The starting design is a 93-residue minibinder modelled against a transcriptional regulator from an unclassified Oleiphilus, possibly just one domain of that protein.

Target: MSIEIPVYMMRRPETCRTLGKGRTAFYNDISKGLMTPGVAITSRTVAWPSDEVFAVMKARIAGKSEAELKELVQNLLERRELGEA

Starting binder: MESEAEKVKKFQKLNEELLKEIEEISKSSSKFEAIEKVVELTVNKEMKMKDSKGARLTIYMMAIDVLSEKFGMTEKDIEEFEKKLEEKRKELQ

This is the structural model for those sequences.
């Protein structure tokens, strides 16, 4: 099916479930550049764009190396800067 | 003024440092001591990222989540952490 699901903002519990990661492992991935940092959605909360979470999930399913995952994350962050997320 | 890539690298380093610090604290401190120490560390990291609300909130959420894994923090403990963190933020502004 070629219909794209709209990007939505994914909160930490759903993000962790999607990636199959516990809390500490998830934050370690962020520290290592294997996942993007959260985006502020209110003055007190963050979320992750769903397309970024799915992109990382698909890359891990495909067996991408850490170097490849870091490159993907850098590309995702560049997309944020250009307003293409 | 830093580029976005430089800000992300700085955030990643600060996040890694805080994770390691919380791990060390969890081995040597009671819950009350850990809350006090981690509040100060968290605010100090946040101040280095004052231009990035997402990064600051991510560090804050991480501190609570990891402390909760290590100590089993109750809602009262989390409220105390948040209260102390806000007090420290005001001191450093």
């Amino acid at each position: 099916m070629s219909i794209e699901i709209p990007v939505y903002m994914m909160r930490r519990p759903e993000t962790c479930r999607t990636l199959g990661k516990g809390r500490t492992a998830f934050y370690n991935d962020i520290s290592k550049g294997l996942m993007t940092p959260g985006v502020a959605i209110t003055s007190r909360t963050v979320a992750w764009p769903s397309d970024e979470v799915f992109a990382v999930m698909k890359a891990r399913i495909a067996g991408k190396s850490e170097a490849e995952l870091k490159e993907l994350v850098q590309n995702l962050l560049e997309r944020r800067e250009l307003g293409e997320a | 003024m830093e580029s976005e890539a430089e800000k992300v690298k700085k955030f990643q380093k600060l996040n890694e440092e805080l994770l390691k610090e919380i791990e060390e604290i969890s081995k040597s401190s009671s819950k009350f001591e850990a809350i006090e120490k981690v509040v100060e560390l968290t605010v100090n990291k946040e101040m280095k990222m004052k231009d990035s609300k997402g990064a600051r909130l991510t560090i804050y959420m991480m501190a609570i989540d990891v402390l909760s894994e290590k100590f089993g923090m109750t809602e009262k403990d989390i409220e105390e952490f948040e209260k102390k963190l806000e007090e420290k933020r005001k001191e450093l502004q």

Two binder helices form the interface. Helix 1 runs past the target's Y27 to S31, P37, L77 and E81. Helix 3 reaches from the target's A40 to V46 stretch across to R12, R23, T24 and Y27. All structures and binding effects here are computed rather than measured. Each candidate mutates the baseline, the best binder so far.

## E4K and K53L

The binder's E4 rests against the target's E81, and its K53 against A40 and S43. Would E4K with K53L strengthen the grip?

Yes, the prediction improves, and this becomes the baseline. K4 still meets E81, while L53 keeps only A40. Removing a clash of like charges may help, as may pairing leucine with alanine, but their effects cannot be separated.

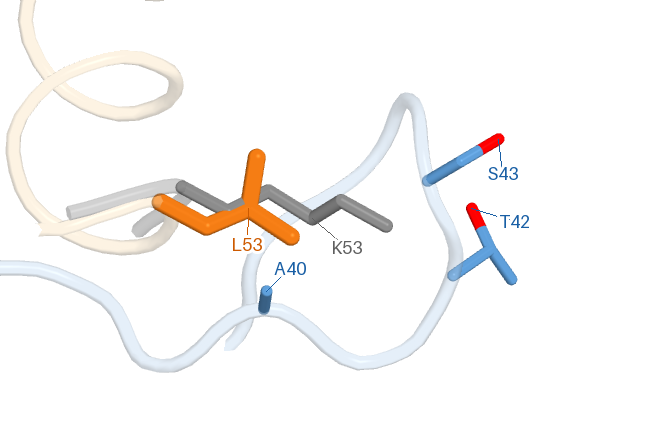
K53L beside the target's A40, T42 and S43, with the old side chain gray, the new one orange and target residues blue. The close-ups each come from a single predicted structure, whose polar contacts are dashed; some don't hold up in repeat predictions, and the text doesn't count them.

## M62W

The binder's M62 lies against the target's Y27. Does M62W hurt binding?

Yes, predicted binding suffers badly, and no reliable complex emerges. Rigid tryptophan probably cannot fit where flexible methionine does.

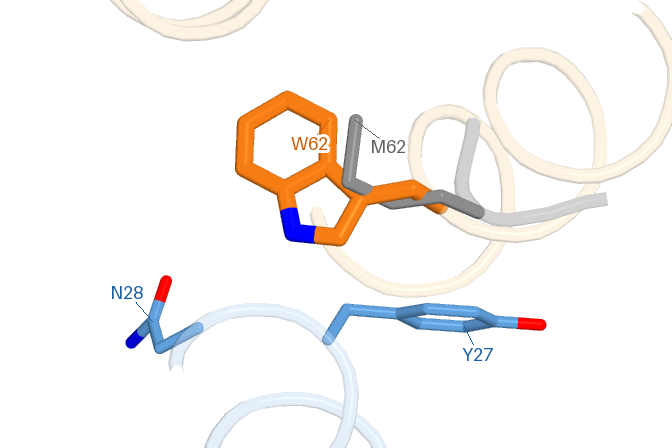
M62W with the target's Y27 and N28.

## L57F

The binder's L57 nestles among the target's A40, S43, R44, T45 and V46. After L57F, how well does it bind?

Far less well, by prediction, with no dependable placement on the target. This hollow may be too tight for an aromatic ring.

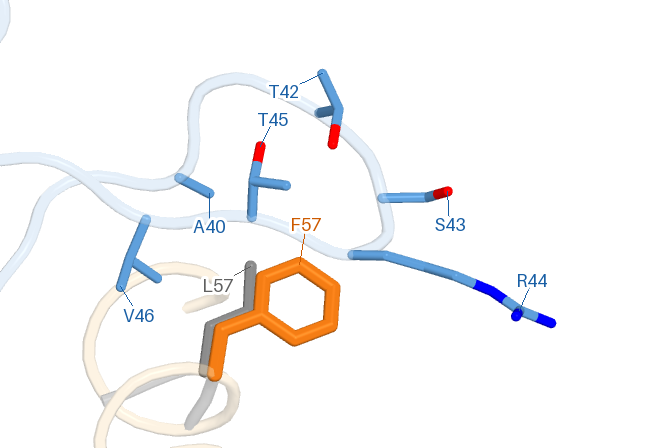
L57F among the target's A40 and T42 to V46.

## F11V

The binder's F11 covers the target's I30 and P37. How does F11V change binding?

It sharply erodes predicted binding and leaves the docking uncertain. Valine is also hydrophobic, but likely cannot replace the ring's broad face.

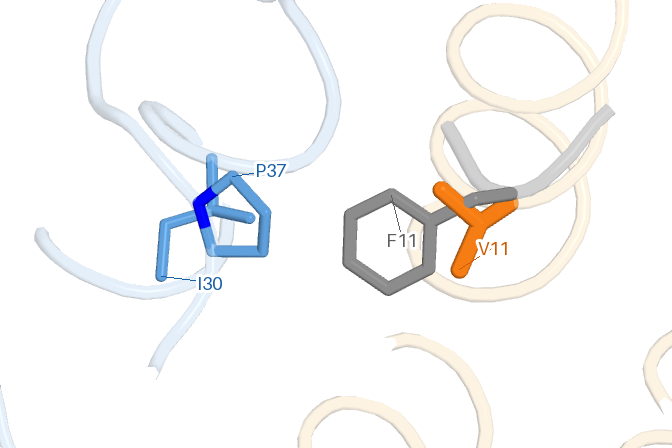
F11V overlaid on the baseline pose, with the target's I30 and P37.

## S68N

The binder's S68 only grazes the target's R23. Does S68N help or harm?

It harms predicted binding. N68 makes equally little contact, while the binder's D65 loses a backbone hydrogen bond to R23 and its E69 stops packing there. A larger side chain may disturb these neighbours.

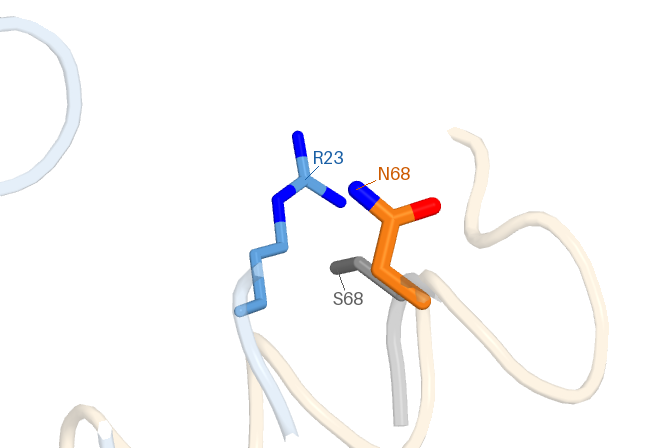
S68N near the target's R23.

## A55F

The binder's A55 has no consistent contact with the target. Would A55F tighten the hold?

Yes, modelled binding strengthens, and A55F joins the baseline. The new ring reaches the target's P37, probably helping because aromatic faces pack well against proline.

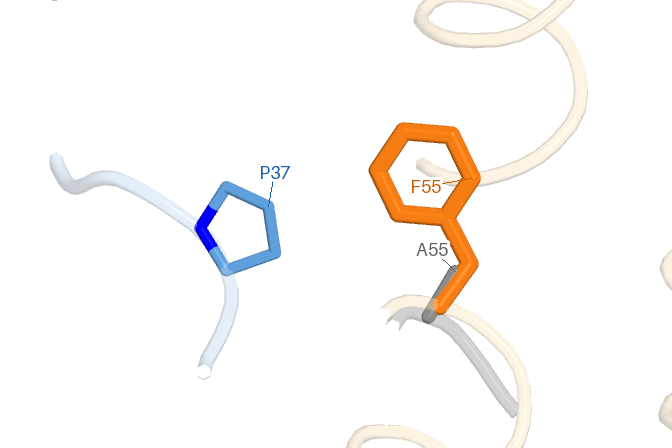
A55F beside the target's P37.

## Q12N and S68D

The binder's Q12 touches the target's S31, and in this baseline its S68 hydrogen-bonds to R23. Do Q12N and S68D hurt?

Yes, predicted binding drops steeply. N12 still touches S31 and D68 forms a salt bridge with R23, but the binder's N15 and E16 lose their hydrogen bonds to S31. That loss may outweigh the charge pair, and either mutation could be responsible.

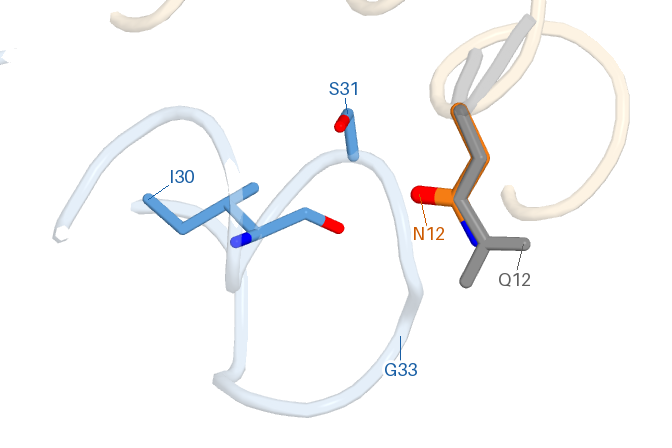
Q12N with the target's I30, S31 and G33.

## F11Y, Y60W and D65E

The binder's F11 sits on the target's I30 and P37, and its Y60 brushes R44. Its D65 forms a salt bridge with R12 and hydrogen bonds with R23 and Y27. How does binding fare after F11Y, Y60W and D65E?

It is predicted to be much weaker, with no trustworthy arrangement. All three mutations add size, so crowding is plausible, but none can be singled out.

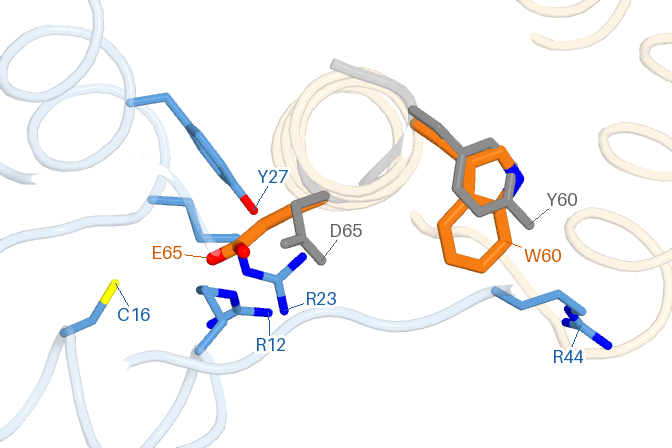
D65E and Y60W overlaid on the baseline pose, with the target's R12, C16, R23, Y27 and R44.

## T58G and S68E

The binder's T58 hydrogen-bonds to the backbone of the target's G38, and its S68 to R23. What do T58G and S68E do to binding?

They weaken it in the model. E68 and the binder's D65 both gain salt bridges to the target's R23, but G58 loses the G38 bond and merely skims V46. The binder's N15 also releases S31. Again, added charge pairing seems not to offset losses elsewhere.

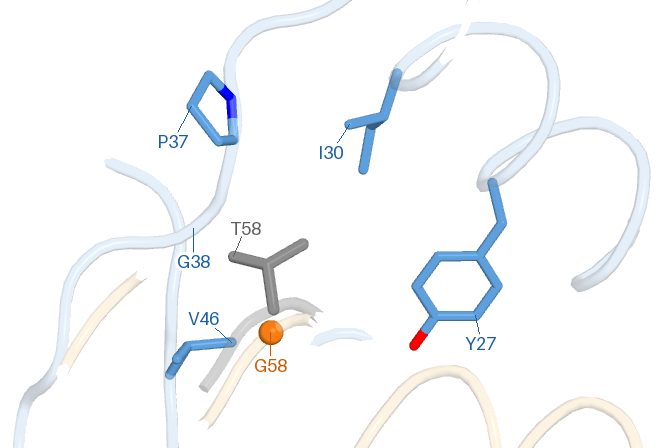
T58G with the target's Y27, I30, P37, G38 and V46.

## L19N and L57Y

The binder's L19 leans on the target's Y27 and N28, while its L57 fills the hollow near V46. Do L19N and L57Y help or harm?

They do great harm to the prediction, leaving no credible complex. Tyrosine may overfill the hollow, as phenylalanine seemed to, though losing leucine's nonpolar contact at 19 could also matter.

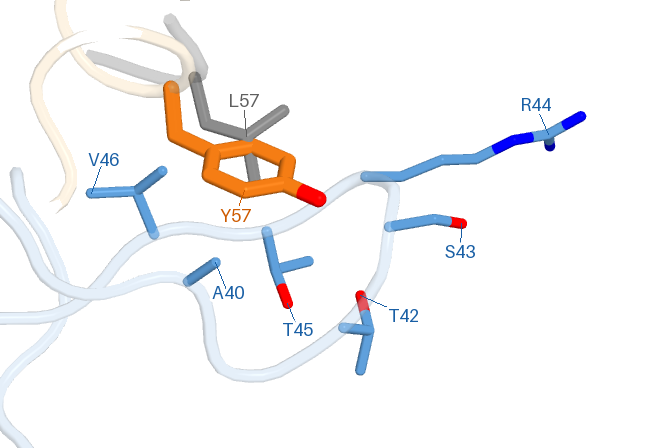
L57Y among the target's A40 and T42 to V46.

## F11M

The binder's F11 spans the target's I30 and P37. Would F11M improve the grip?

No, the predicted grip weakens greatly and the placement becomes unreliable. With neither valine nor the longer methionine substituting, the flat ring itself appears important.

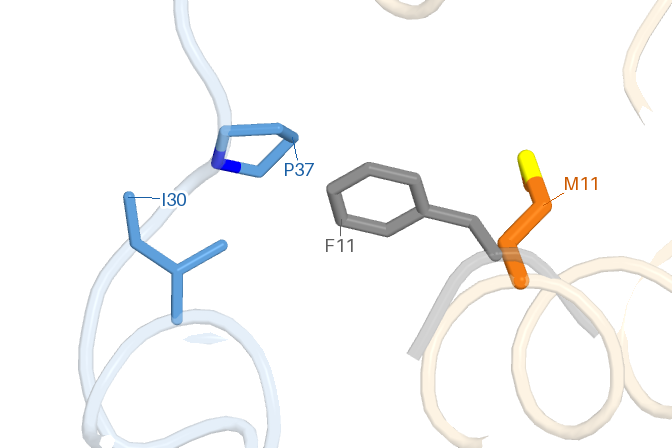
F11M overlaid on the baseline pose, with the target's I30 and P37.

## V66D

The binder's V66 lightly touches the target's T24 and Y27. Does V66D cost anything?

Yes, predicted binding falls drastically, with no convincing docking. Such faint contacts hardly explain this. Aspartate may bury an unpaired charge or destabilize the helix.

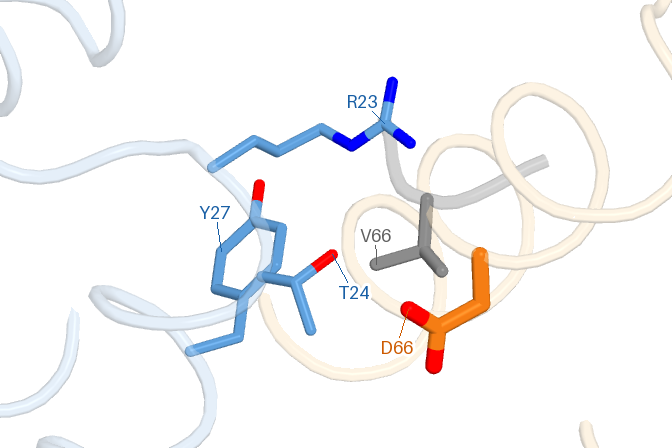
V66D near the target's R23, T24 and Y27.

## L57V and T58F

The binder's L57 contacts the target's A40 and S43 to V46, and its T58 bonds to G38. After L57V and T58F, how well does it bind?

Probably about as well as before, so the baseline stays. V57 keeps only A40 and S43, while F58 trades the hydrogen bond for packing on the target's Y27, I30, P37, G38, V46 and W48. Gains and losses may cancel.

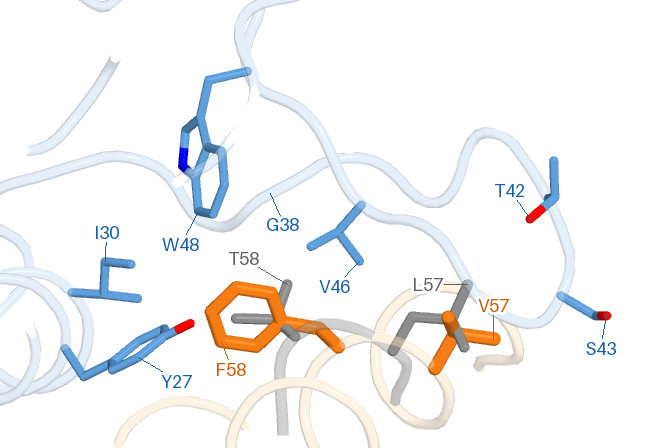
T58F and L57V with the target's Y27, I30, G38, T42, S43, V46 and W48.

## E16G

The binder's E16 hydrogen-bonds through its backbone to the target's S31. How does E16G affect binding?

It boosts predicted binding and is carried forward. Glycine keeps that bond, which needs no side chain. The binder's T58 gains contact with the target's I30, while its N15 and L19 lose contacts with Y27. A small shift in seating may help, but these contacts give no clear explanation.

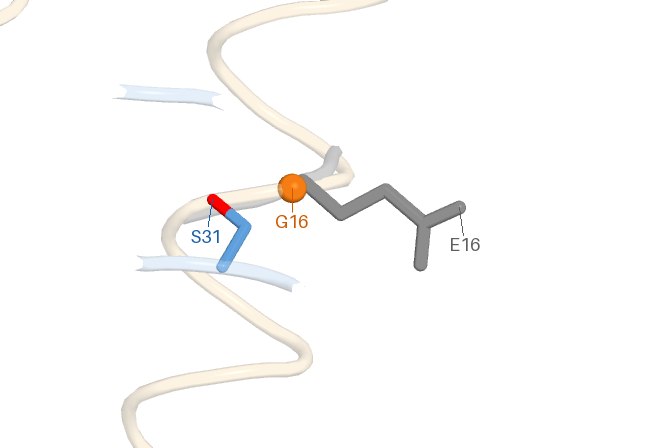
E16G beside the target's S31.

## N44K, M61Q and E69M

The binder's N44, on helix 2, makes no lasting target contact. Its M61 touches the target's V46, and its E69 lies along R23 and hydrogen-bonds to T24. Do N44K, M61Q and E69M help or harm?

They help, by prediction, and all three enter the baseline. K44 stays off the interface, Q61 keeps V46, and M69 keeps R23 without the T24 bonds. The binder's L19 regains Y27 and its L57 picks up T45. Closer packing may explain the gain, but no single mutation can claim it.

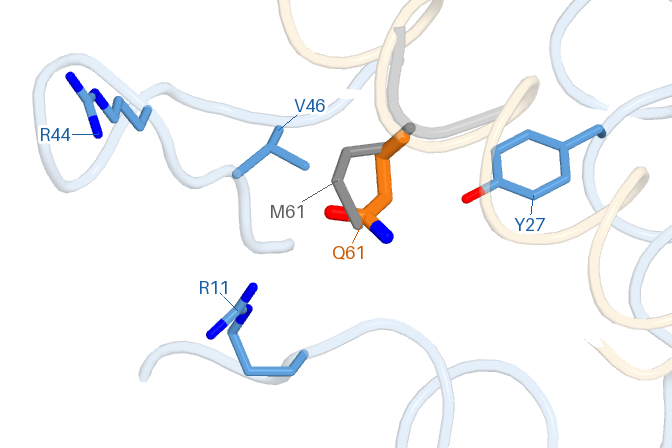
M61Q with the target's R11, Y27, R44 and V46.

## F11I, Q12D and T58I

The binder's F11 rests on the target's I30 and P37, its Q12 on S31, and its T58 on I30 while bonding to G38. Would F11I, Q12D and T58I strengthen binding?

No, predicted binding is far weaker, with no well-defined complex. Losing the ring fits the earlier results at position 11, though the other mutations may contribute.

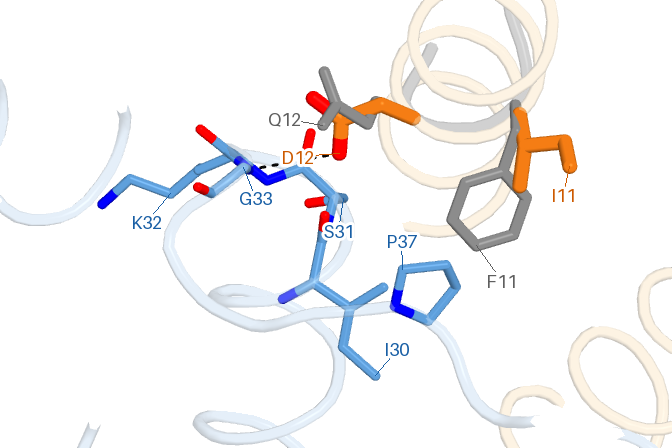
Q12D and F11I with the target's I30, S31, K32, G33 and P37.

## What this target wants

The best design carries E4K, E16G, N44K, K53L, A55F, M61Q and E69M. Its interface is modelled confidently, and it is predicted to bind far better than the starting design.

Final binder: MESKAEKVKKFQKLNGELLKEIEEISKSSSKFEAIEKVVELTVKKEMKMKDSLGFRLTIYQMAIDVLSMKFGMTEKDIEEFEKKLEEKRKELQ

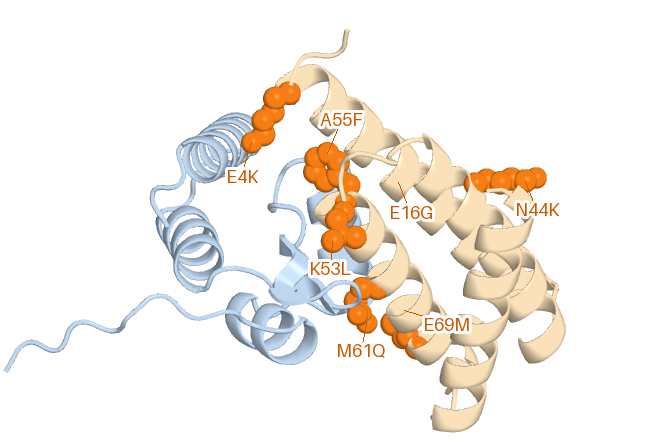
The final complex, with the target pale blue, the binder pale orange and side chains that differ from the start as orange spheres.

The predictions favor a closely fitted hydrophobic centre on the binder: phenylalanines at 11 and 55 against the target's P37, leucine at 57 in the hollow by V46, and methionine at 62 on Y27. Around it, the binder keeps polar links from N15 and the G16 backbone to S31, from T58 to G38, and from D65 to R12 and Y27. Lysine at 4 ends up in a salt bridge with the target's E81, though it is never tested alone.

The predictions argue against replacing the binder's F11, putting aromatic rings at 57, tryptophan at 62 or aspartate at 66, and enlarging S68. Both candidates that pair an acid at 68 with the target's R23 fare worse, albeit alongside other mutations, so a new salt bridge is best judged by what happens to the rest of the interface.